# Reading a minibinder's interface with a PI3K-ABD domain protein

The target is a PI3K-ABD domain-containing protein from the fish group Clupeocephala, and the sequence used here may be just one domain of it. The site spans strands rich in hydrophobic side chains, the neighbouring loops and a short stretch of helix.

Target sequence: MCKSFLLLKSILVDCLLPNGMILTLECLREATLITVKHELFKEARKYPLYHLLQEESSYIFVSVTQEAEREEFYDETRRLCDLRLFQAFLKVIEPVGNREEKILNREIGICLGLFRSYKHTVSFDNVL

The starting design is a 63-residue minibinder with two helices: MSKKERKIVEKLARKTKARFLKRLKRLAELIKNSGGKARRKYIIIYRLMFGNYENFKRIVKAQ

Modelled complex:
């Protein structure tokens, strides 16, 4: 009985979605990132902005480790309890494939904003 | 968008704004009151959270 009860212990995880939503999930500590992501997108279907999300397979989680590193979790077979997260916090992002282009586009947008009164319609923030 | 759907989105936006601002305010206090590695960890979370909130504001405005 006692080991079984300890293995069922869950935690609340704040999840940031690419549609801008923040949702809190109750997850088992032993849940894999695959399971957490599936449950997250399942919960997100209940909200009016769900149609803005791509398929869950298009995304990975990013968070902050106890070593003060921003880490993108490409191995989604890992369990929450094994990630050494600083806080129970996960952000959903598209994998960084065009990071240099995104940084450049942000710099261009800032420069254009500084030299013109025109407010930006070019946004780097779609992938933060 | 129907009138009912607009009310649902507006309520969602108010609740979501409140949740983000509460968390951002708490993170700002933790950053102010910490140093070294702990402060760096809070700053990274703050940036991730702030970016998501700014994105949410743009999305809701576009609706």
């Amino acid at each position: 009985m006692c080991k079984s009860f300890l293995l069922l212990k869950s935690i609340l995880v704040d999840c940031l979605l690419p549609n801008g939503m923040i949702l809190t999930l109750e997850c088992l500590r032993e849940a894999t990132l695959i399971t957490v992501k599936h449950e997250l997108f399942k919960e997100a279907r209940k909200y009016p902005l769900y149609h803005l999300l791509q398929e869950e397979s298009s995304y990975i989680f990013v968070s902050v480790t106890q070593e003060a590193e921003r880490e993108e979790f490409y191995d989604e077979t890992r369990r929450l309890c094994d990630l050494r997260l600083f806080q129970a916090f996960l952000k959903v992002i598209e994998p960084v494939g065009n990071r240099e282009e995104k940084i450049l586009n942000r710099e261009i947008g800032i420069c254009l904003g500084l030299f013109r009164s025109y407010k930006h319609t070019v946004s780097f923030d779609n992938v933060l | 968008m129907s009138k009912k759907e607009r009310k649902i989105v507006e309520k969602l936006a108010r609740k979501t704004k409140a949740r983000f601002l509460k968390r951002l305010k708490r993170l700002a206090e933790l950053i102010k009151n910490s140093g070294g590695k702990a402060r760096r960890k809070y700053i990274i979370i703050y940036r991730l959270m702030f970016g998501n909130y700014e994105n949410f504001k743009r999305i809701v405005k576009a609706q």

Every structure and outcome here is a computed view of the interface, not a laboratory measurement. Each mutant is made from the best design so far and compared with it.

## Helix 1 and the start of helix 2

Does V9L weaken or strengthen the binder's predicted grip on the target? It strengthens it. In helix 1, the binder's valine rests against the target's P48, whereas leucine reaches the neighbouring L49. A slightly larger hydrophobic side chain may suit this nonpolar loop. V9L is carried forward.

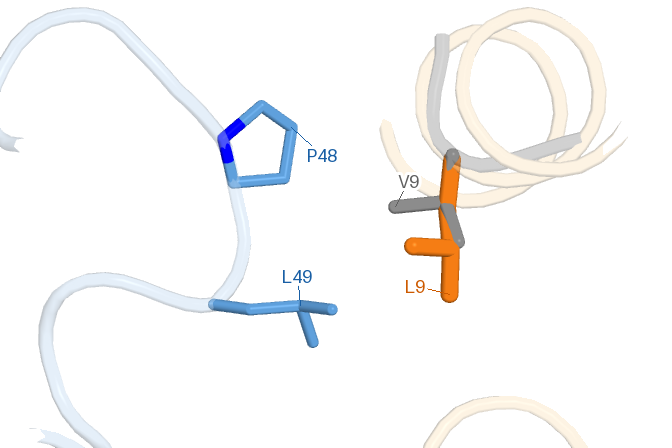
V9L beside target P48 and L49, with the old side chain in gray, the new one in orange and target residues in blue. Only one of the repeated predictions is pictured each time, with dashes for its possible hydrogen bonds; the text follows the consensus of the predictions, so the two can differ.

Assume F20I is introduced. Is binding predicted to drop? Yes, sharply. This helix 1 phenylalanine lies against the target's strand residues L16 and I22. Isoleucine keeps only I22, and the binder adopts a different pose. The broad ring probably spans a patch that a shorter, branched side chain cannot cover. F20 stays.

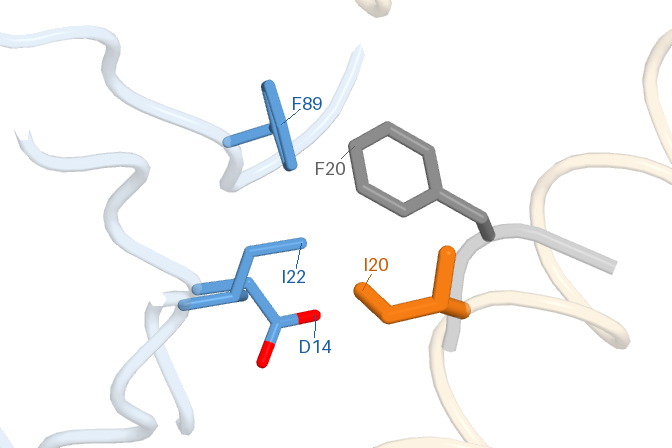
F20I near target D14, I22 and F89, with the old binder laid onto the new pose.

What is the expected consequence of R23H/K37E/K41R? Greatly reduced binding. On helix 1, H23 gives up arginine's salt bridge to target D14 and its contact with I22. On helix 2, E37 only grazes target E67 and A68, where lysine sat against A68. R41 keeps most of lysine's contacts, including a hydrogen bond to the target's Q66 backbone. The lost salt bridge or an acid near E67 might matter, but the effects cannot be separated. None is kept.

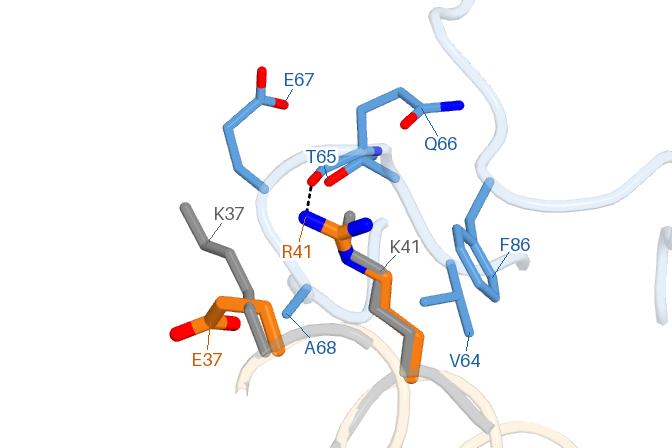
K41R and K37E along target V64 to A68 and F86.

Imagine a mutant that differs from the best design so far only by F56S. How would its predicted affinity compare? It would be far lower. The helix 2 phenylalanine covers target G20 and M21, and with serine the binder can no longer be placed reliably. A small polar group presumably cannot replace the ring's nonpolar surface, so F56 remains.

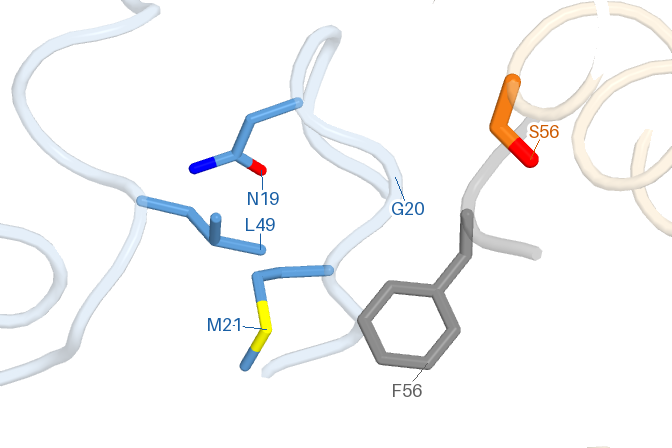
F56S near target N19, G20, M21 and L49, with the mutant laid onto the earlier design's pose.

## The far end of helix 2

How does I59L look for binding? Very poor, with a large predicted loss. Isoleucine nestles against target N19 and L49, while leucine merely brushes P18, N19 and L52. The binder shifts, losing hydrogen bonds from its R19 to target T24 and from its N52 to the backbone of target G20 and M21. Since these side chains are isomers, shape is the likely cause. I59 stays.

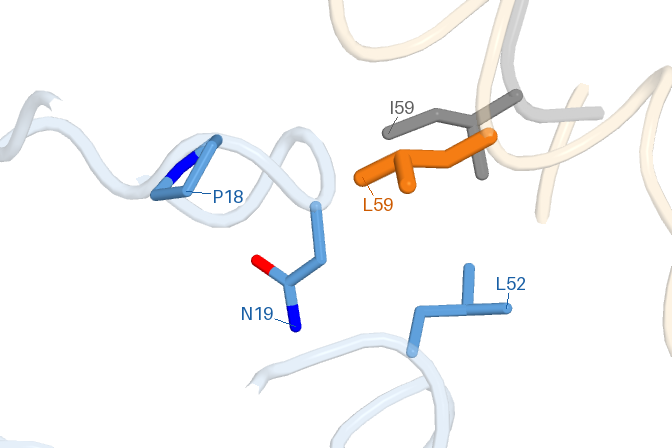
I59L near target P18, N19 and L52, with the old binder laid onto the new pose.

What happens to predicted affinity when N52Y is introduced? It falls steeply. The binder's asparagine hydrogen-bonds to the target backbone at L17, G20 and M21. Tyrosine bonds to the backbone of target V92 instead and lies against L16, L17, P18 and K91. The pose shifts, and helix 1 loses contacts with target M21, I22 and T24. The ring seems too bulky for asparagine's niche, and the mutant is dropped.

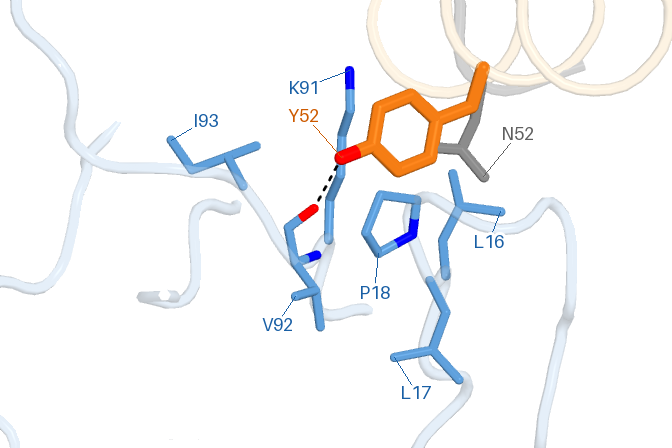
N52Y among target L16, L17, P18, K91 and V92, with the old binder laid onto the new pose.

## Contacts along both helices

Would L9Q/L12K/K41R tighten or loosen the modelled grip? It would loosen it greatly. Beforehand, the binder's L9 touches target L49, its L12 meets M21, Y47 and P48, and its K41 lies along V64, Q66, A68 and F86. The mutant has no dependable placement to compare. Making two hydrophobic helix 1 positions polar is a plausible cause, though K41R may contribute. All three are discarded.

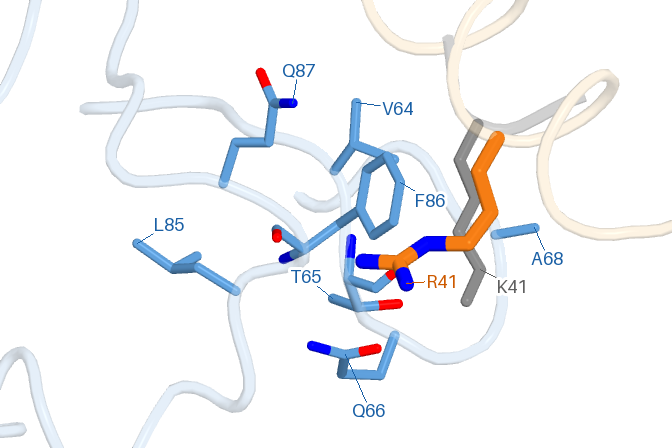
K41R near target V64, Q66, A68 and F86, with the mutant laid onto the earlier design's pose.

Suppose the binder carries L12F. Is binding predicted to drop? No, it is predicted to rise. Phenylalanine meets the same target residues as leucine: M21, Y47 and P48. Elsewhere, the binder's R40 eases away from target A68, and its L48 loses a backbone hydrogen bond to target K91. The contacts alone do not explain the gain, though a ring may fill this nonpolar patch more fully. L12F joins V9L.

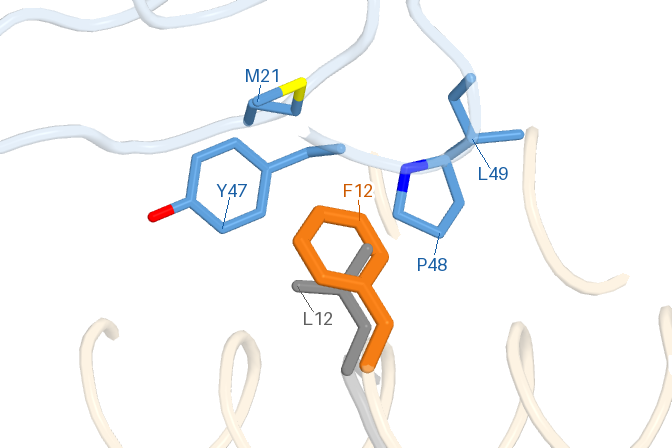
L12F beside target M21, Y47, P48 and L49.

How would you sum up the predicted effect of N52D? Reduced binding. Aspartate still touches target L16 and forms a salt bridge with K91, but the hydrogen bonds to the L17, G20 and M21 backbone disappear. Asparagine's amide can donate hydrogen bonds, whereas a carboxylate only accepts them. Together with the tyrosine mutant, this suggests that the position needs a compact donor. N52 is retained.

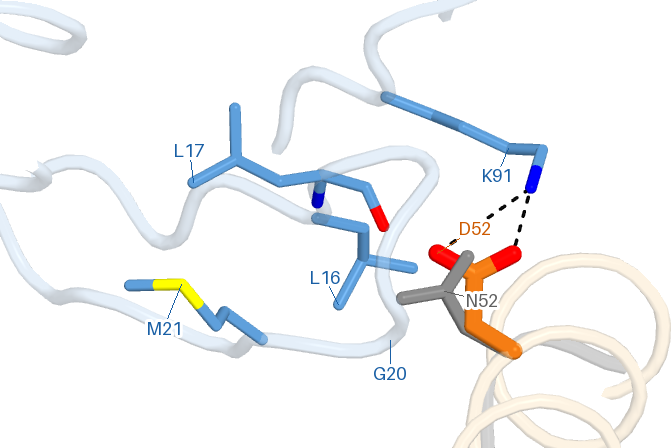
N52D among target L16, L17, G20, M21 and K91.

If R23Y were the only change to the best design so far, how would computed affinity compare? It would be roughly unchanged. Arginine makes a salt bridge with target D14 and a hydrogen bond to T24. Tyrosine hydrogen-bonds to D14 and stays against I22. Meanwhile the binder's R19 trades its bond to the I22 backbone for a salt bridge with D14, and helix 2 gains contacts with target R70 and K91. These adjustments may compensate, but R23Y is not adopted.

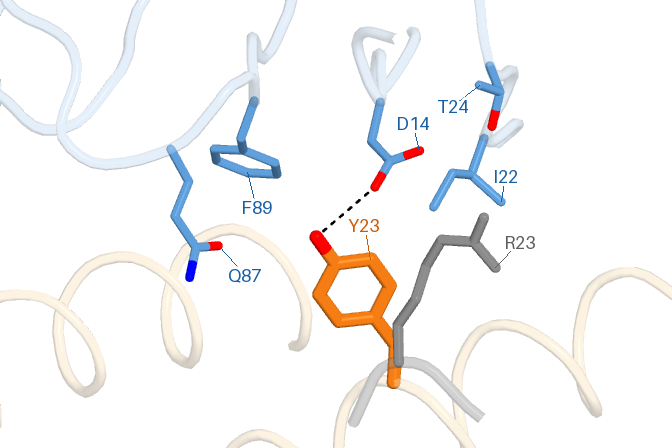
R23Y near target D14, I22, T24, Q87 and F89.

How does R19T look for binding? Unremarkable, with predicted binding about level. On helix 1, threonine keeps arginine's contact with target I22 but loses the hydrogen bonds to T24 and the I22 backbone. Those bonds apparently add little, perhaps because water can satisfy the same groups. The best design so far is unchanged.

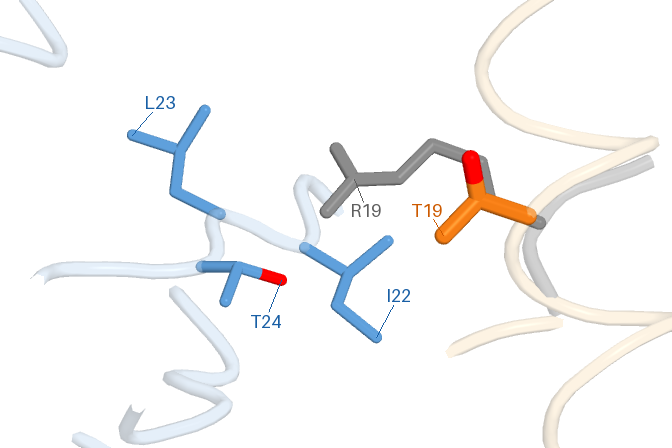
R19T beside target I22, L23 and T24.

What happens to expected affinity with F12L/L30I/N55R? It falls. The binder's L12 keeps the ring's target partners, I30 in helix 1 loses a faint contact with target Q87, and R55 in helix 2 gives up asparagine's hydrogen bond to the target's P18 backbone. New contacts elsewhere with target P48, G20 and M21 do not make up the difference. Undoing L12F probably costs something, but each substitution's share is unknown. The set is rejected.

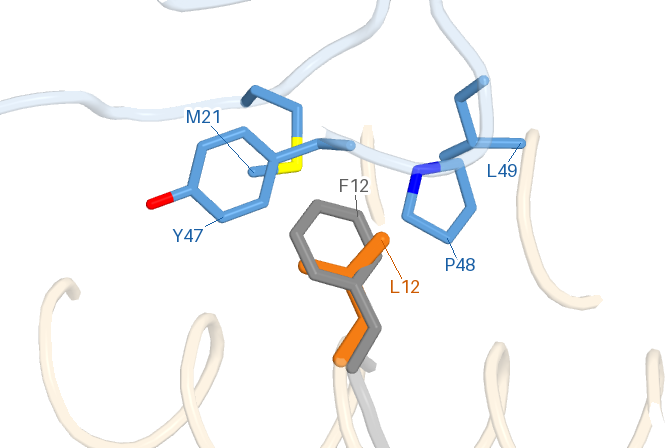
F12L beside target M21, Y47, P48 and L49.

Does L9I weaken or strengthen the predicted grip? Neither, as it is essentially unchanged. Isoleucine leaves target L49 and only skims P48, and the binder's F56 and I59 also lose touch with L49. The contacts do not explain the level outcome, which cautions against crediting the earlier V9L gain to the L49 contact alone. L9 stays.

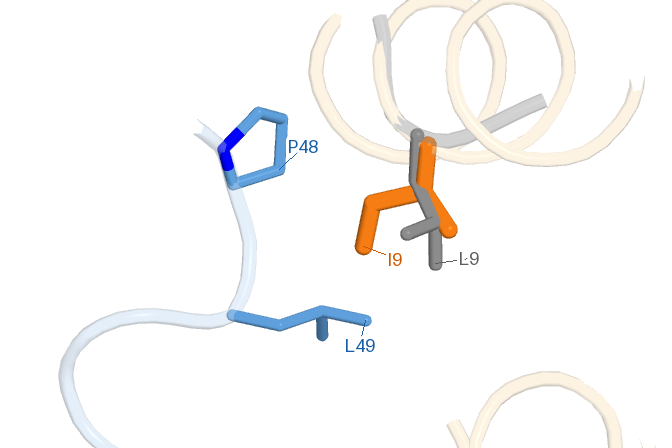
L9I beside target P48 and L49.

## Around the target's polar loop

Assume R40F is introduced. Is binding expected to drop? No, it is expected to stay about level. This helix 2 arginine hardly reaches target A68. Phenylalanine settles against it, and the binder's Y42 gains a contact with target Q87. Alanine offers a ring little surface to bury, which may be why nothing is gained. R40 is kept.

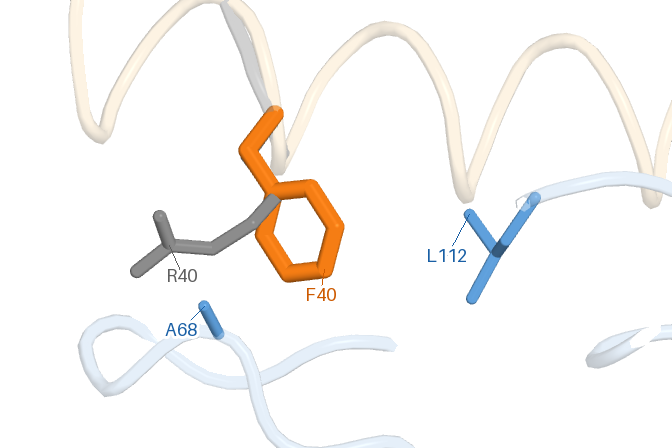
R40F near target A68 and L112, with the old binder laid onto the new pose.

What is the predicted consequence of R19I/K41M/N55L? Enhanced binding. The binder's I19 stays against target I22 without arginine's hydrogen bonds. M41 keeps target V64 and F86 and adds E69, while giving up A68 and the Q66 backbone bond. L55 rests on target G20 instead of bonding to the P18 backbone.

Nearby, the binder's K37 takes over the Q66 bond, its R40 forms a salt bridge with E69, and its A38 meets F86 as its I45 leaves that ring. Each substitution trades hydrogen bonding for a nonpolar side chain, which may be easier to bury, but none can be credited alone. All three are carried forward.

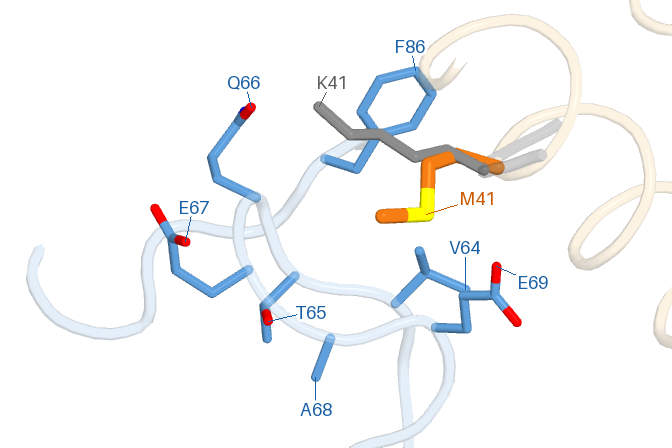
K41M along target V64 to E69 and F86.

Imagine the best design so far with just K37H added. How would its modelled affinity compare? It would be about the same. Histidine, like lysine, hydrogen-bonds to the backbone of target Q66, so either donor appears to serve. K37 remains.

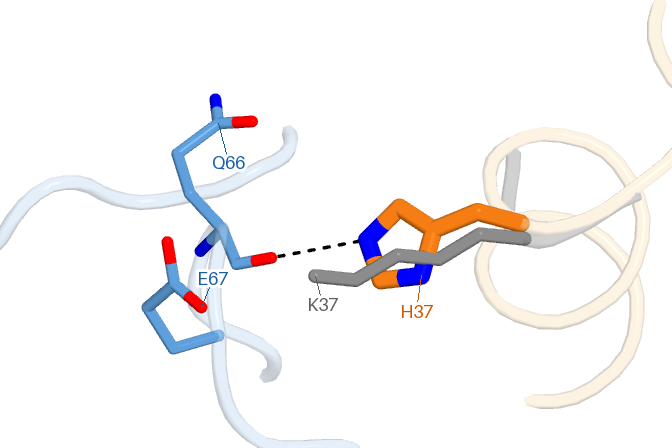
K37H beside target Q66 and E67.

## The interface as a whole

The best design overall carries V9L/L12F/R19I/K41M/N55L. It is predicted to bind far better than the starting design, and its interface is modelled with confidence.

Final sequence: MSKKERKILEKFARKTKAIFLKRLKRLAELIKNSGGKARRMYIIIYRLMFGNYELFKRIVKAQ

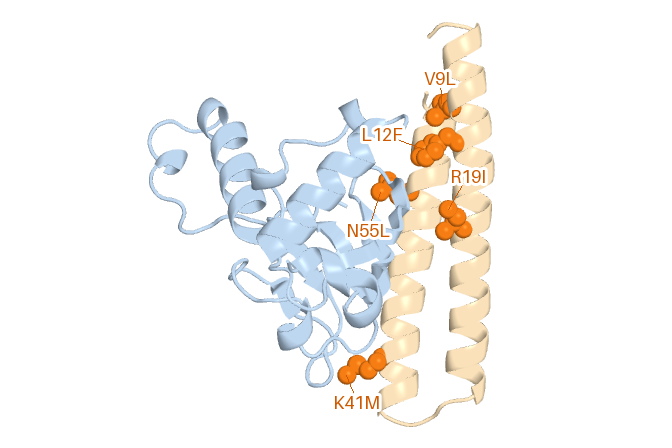
The final complex, with the target in pale blue, the binder in pale orange and side chains that differ from the start as orange spheres.

What does this target want from a binder? The predictions favor well-fitted hydrophobic side chains around a precise polar anchor. On helix 1, that means phenylalanine at 12 against target M21, Y47 and P48, phenylalanine at 20 across L16 and I22, and leucine or isoleucine at 9. On helix 2, F56 and I59 cover target N19, G20 and L49, while the binder's N52 supplies the anchor by bonding to the target backbone.

Nonpolar residues at binder positions 19, 41 and 55 are favored as a group. The binder's I44, I45, L48 and M49 also line the interface, around target V64 and F89, though no mutant tests them. There is some freedom at binder positions 23, 37 and 40, where tyrosine, histidine and phenylalanine respectively leave predicted binding level.

The predictions argue against replacing the binder's rings at 20 and 56 with smaller side chains, changing the branching at 59, or putting a bulky or acidic residue at 52. Polar residues at 9 and 12, glutamate at 37 and arginine at 41 also deserve caution, although they appear only in combined mutants.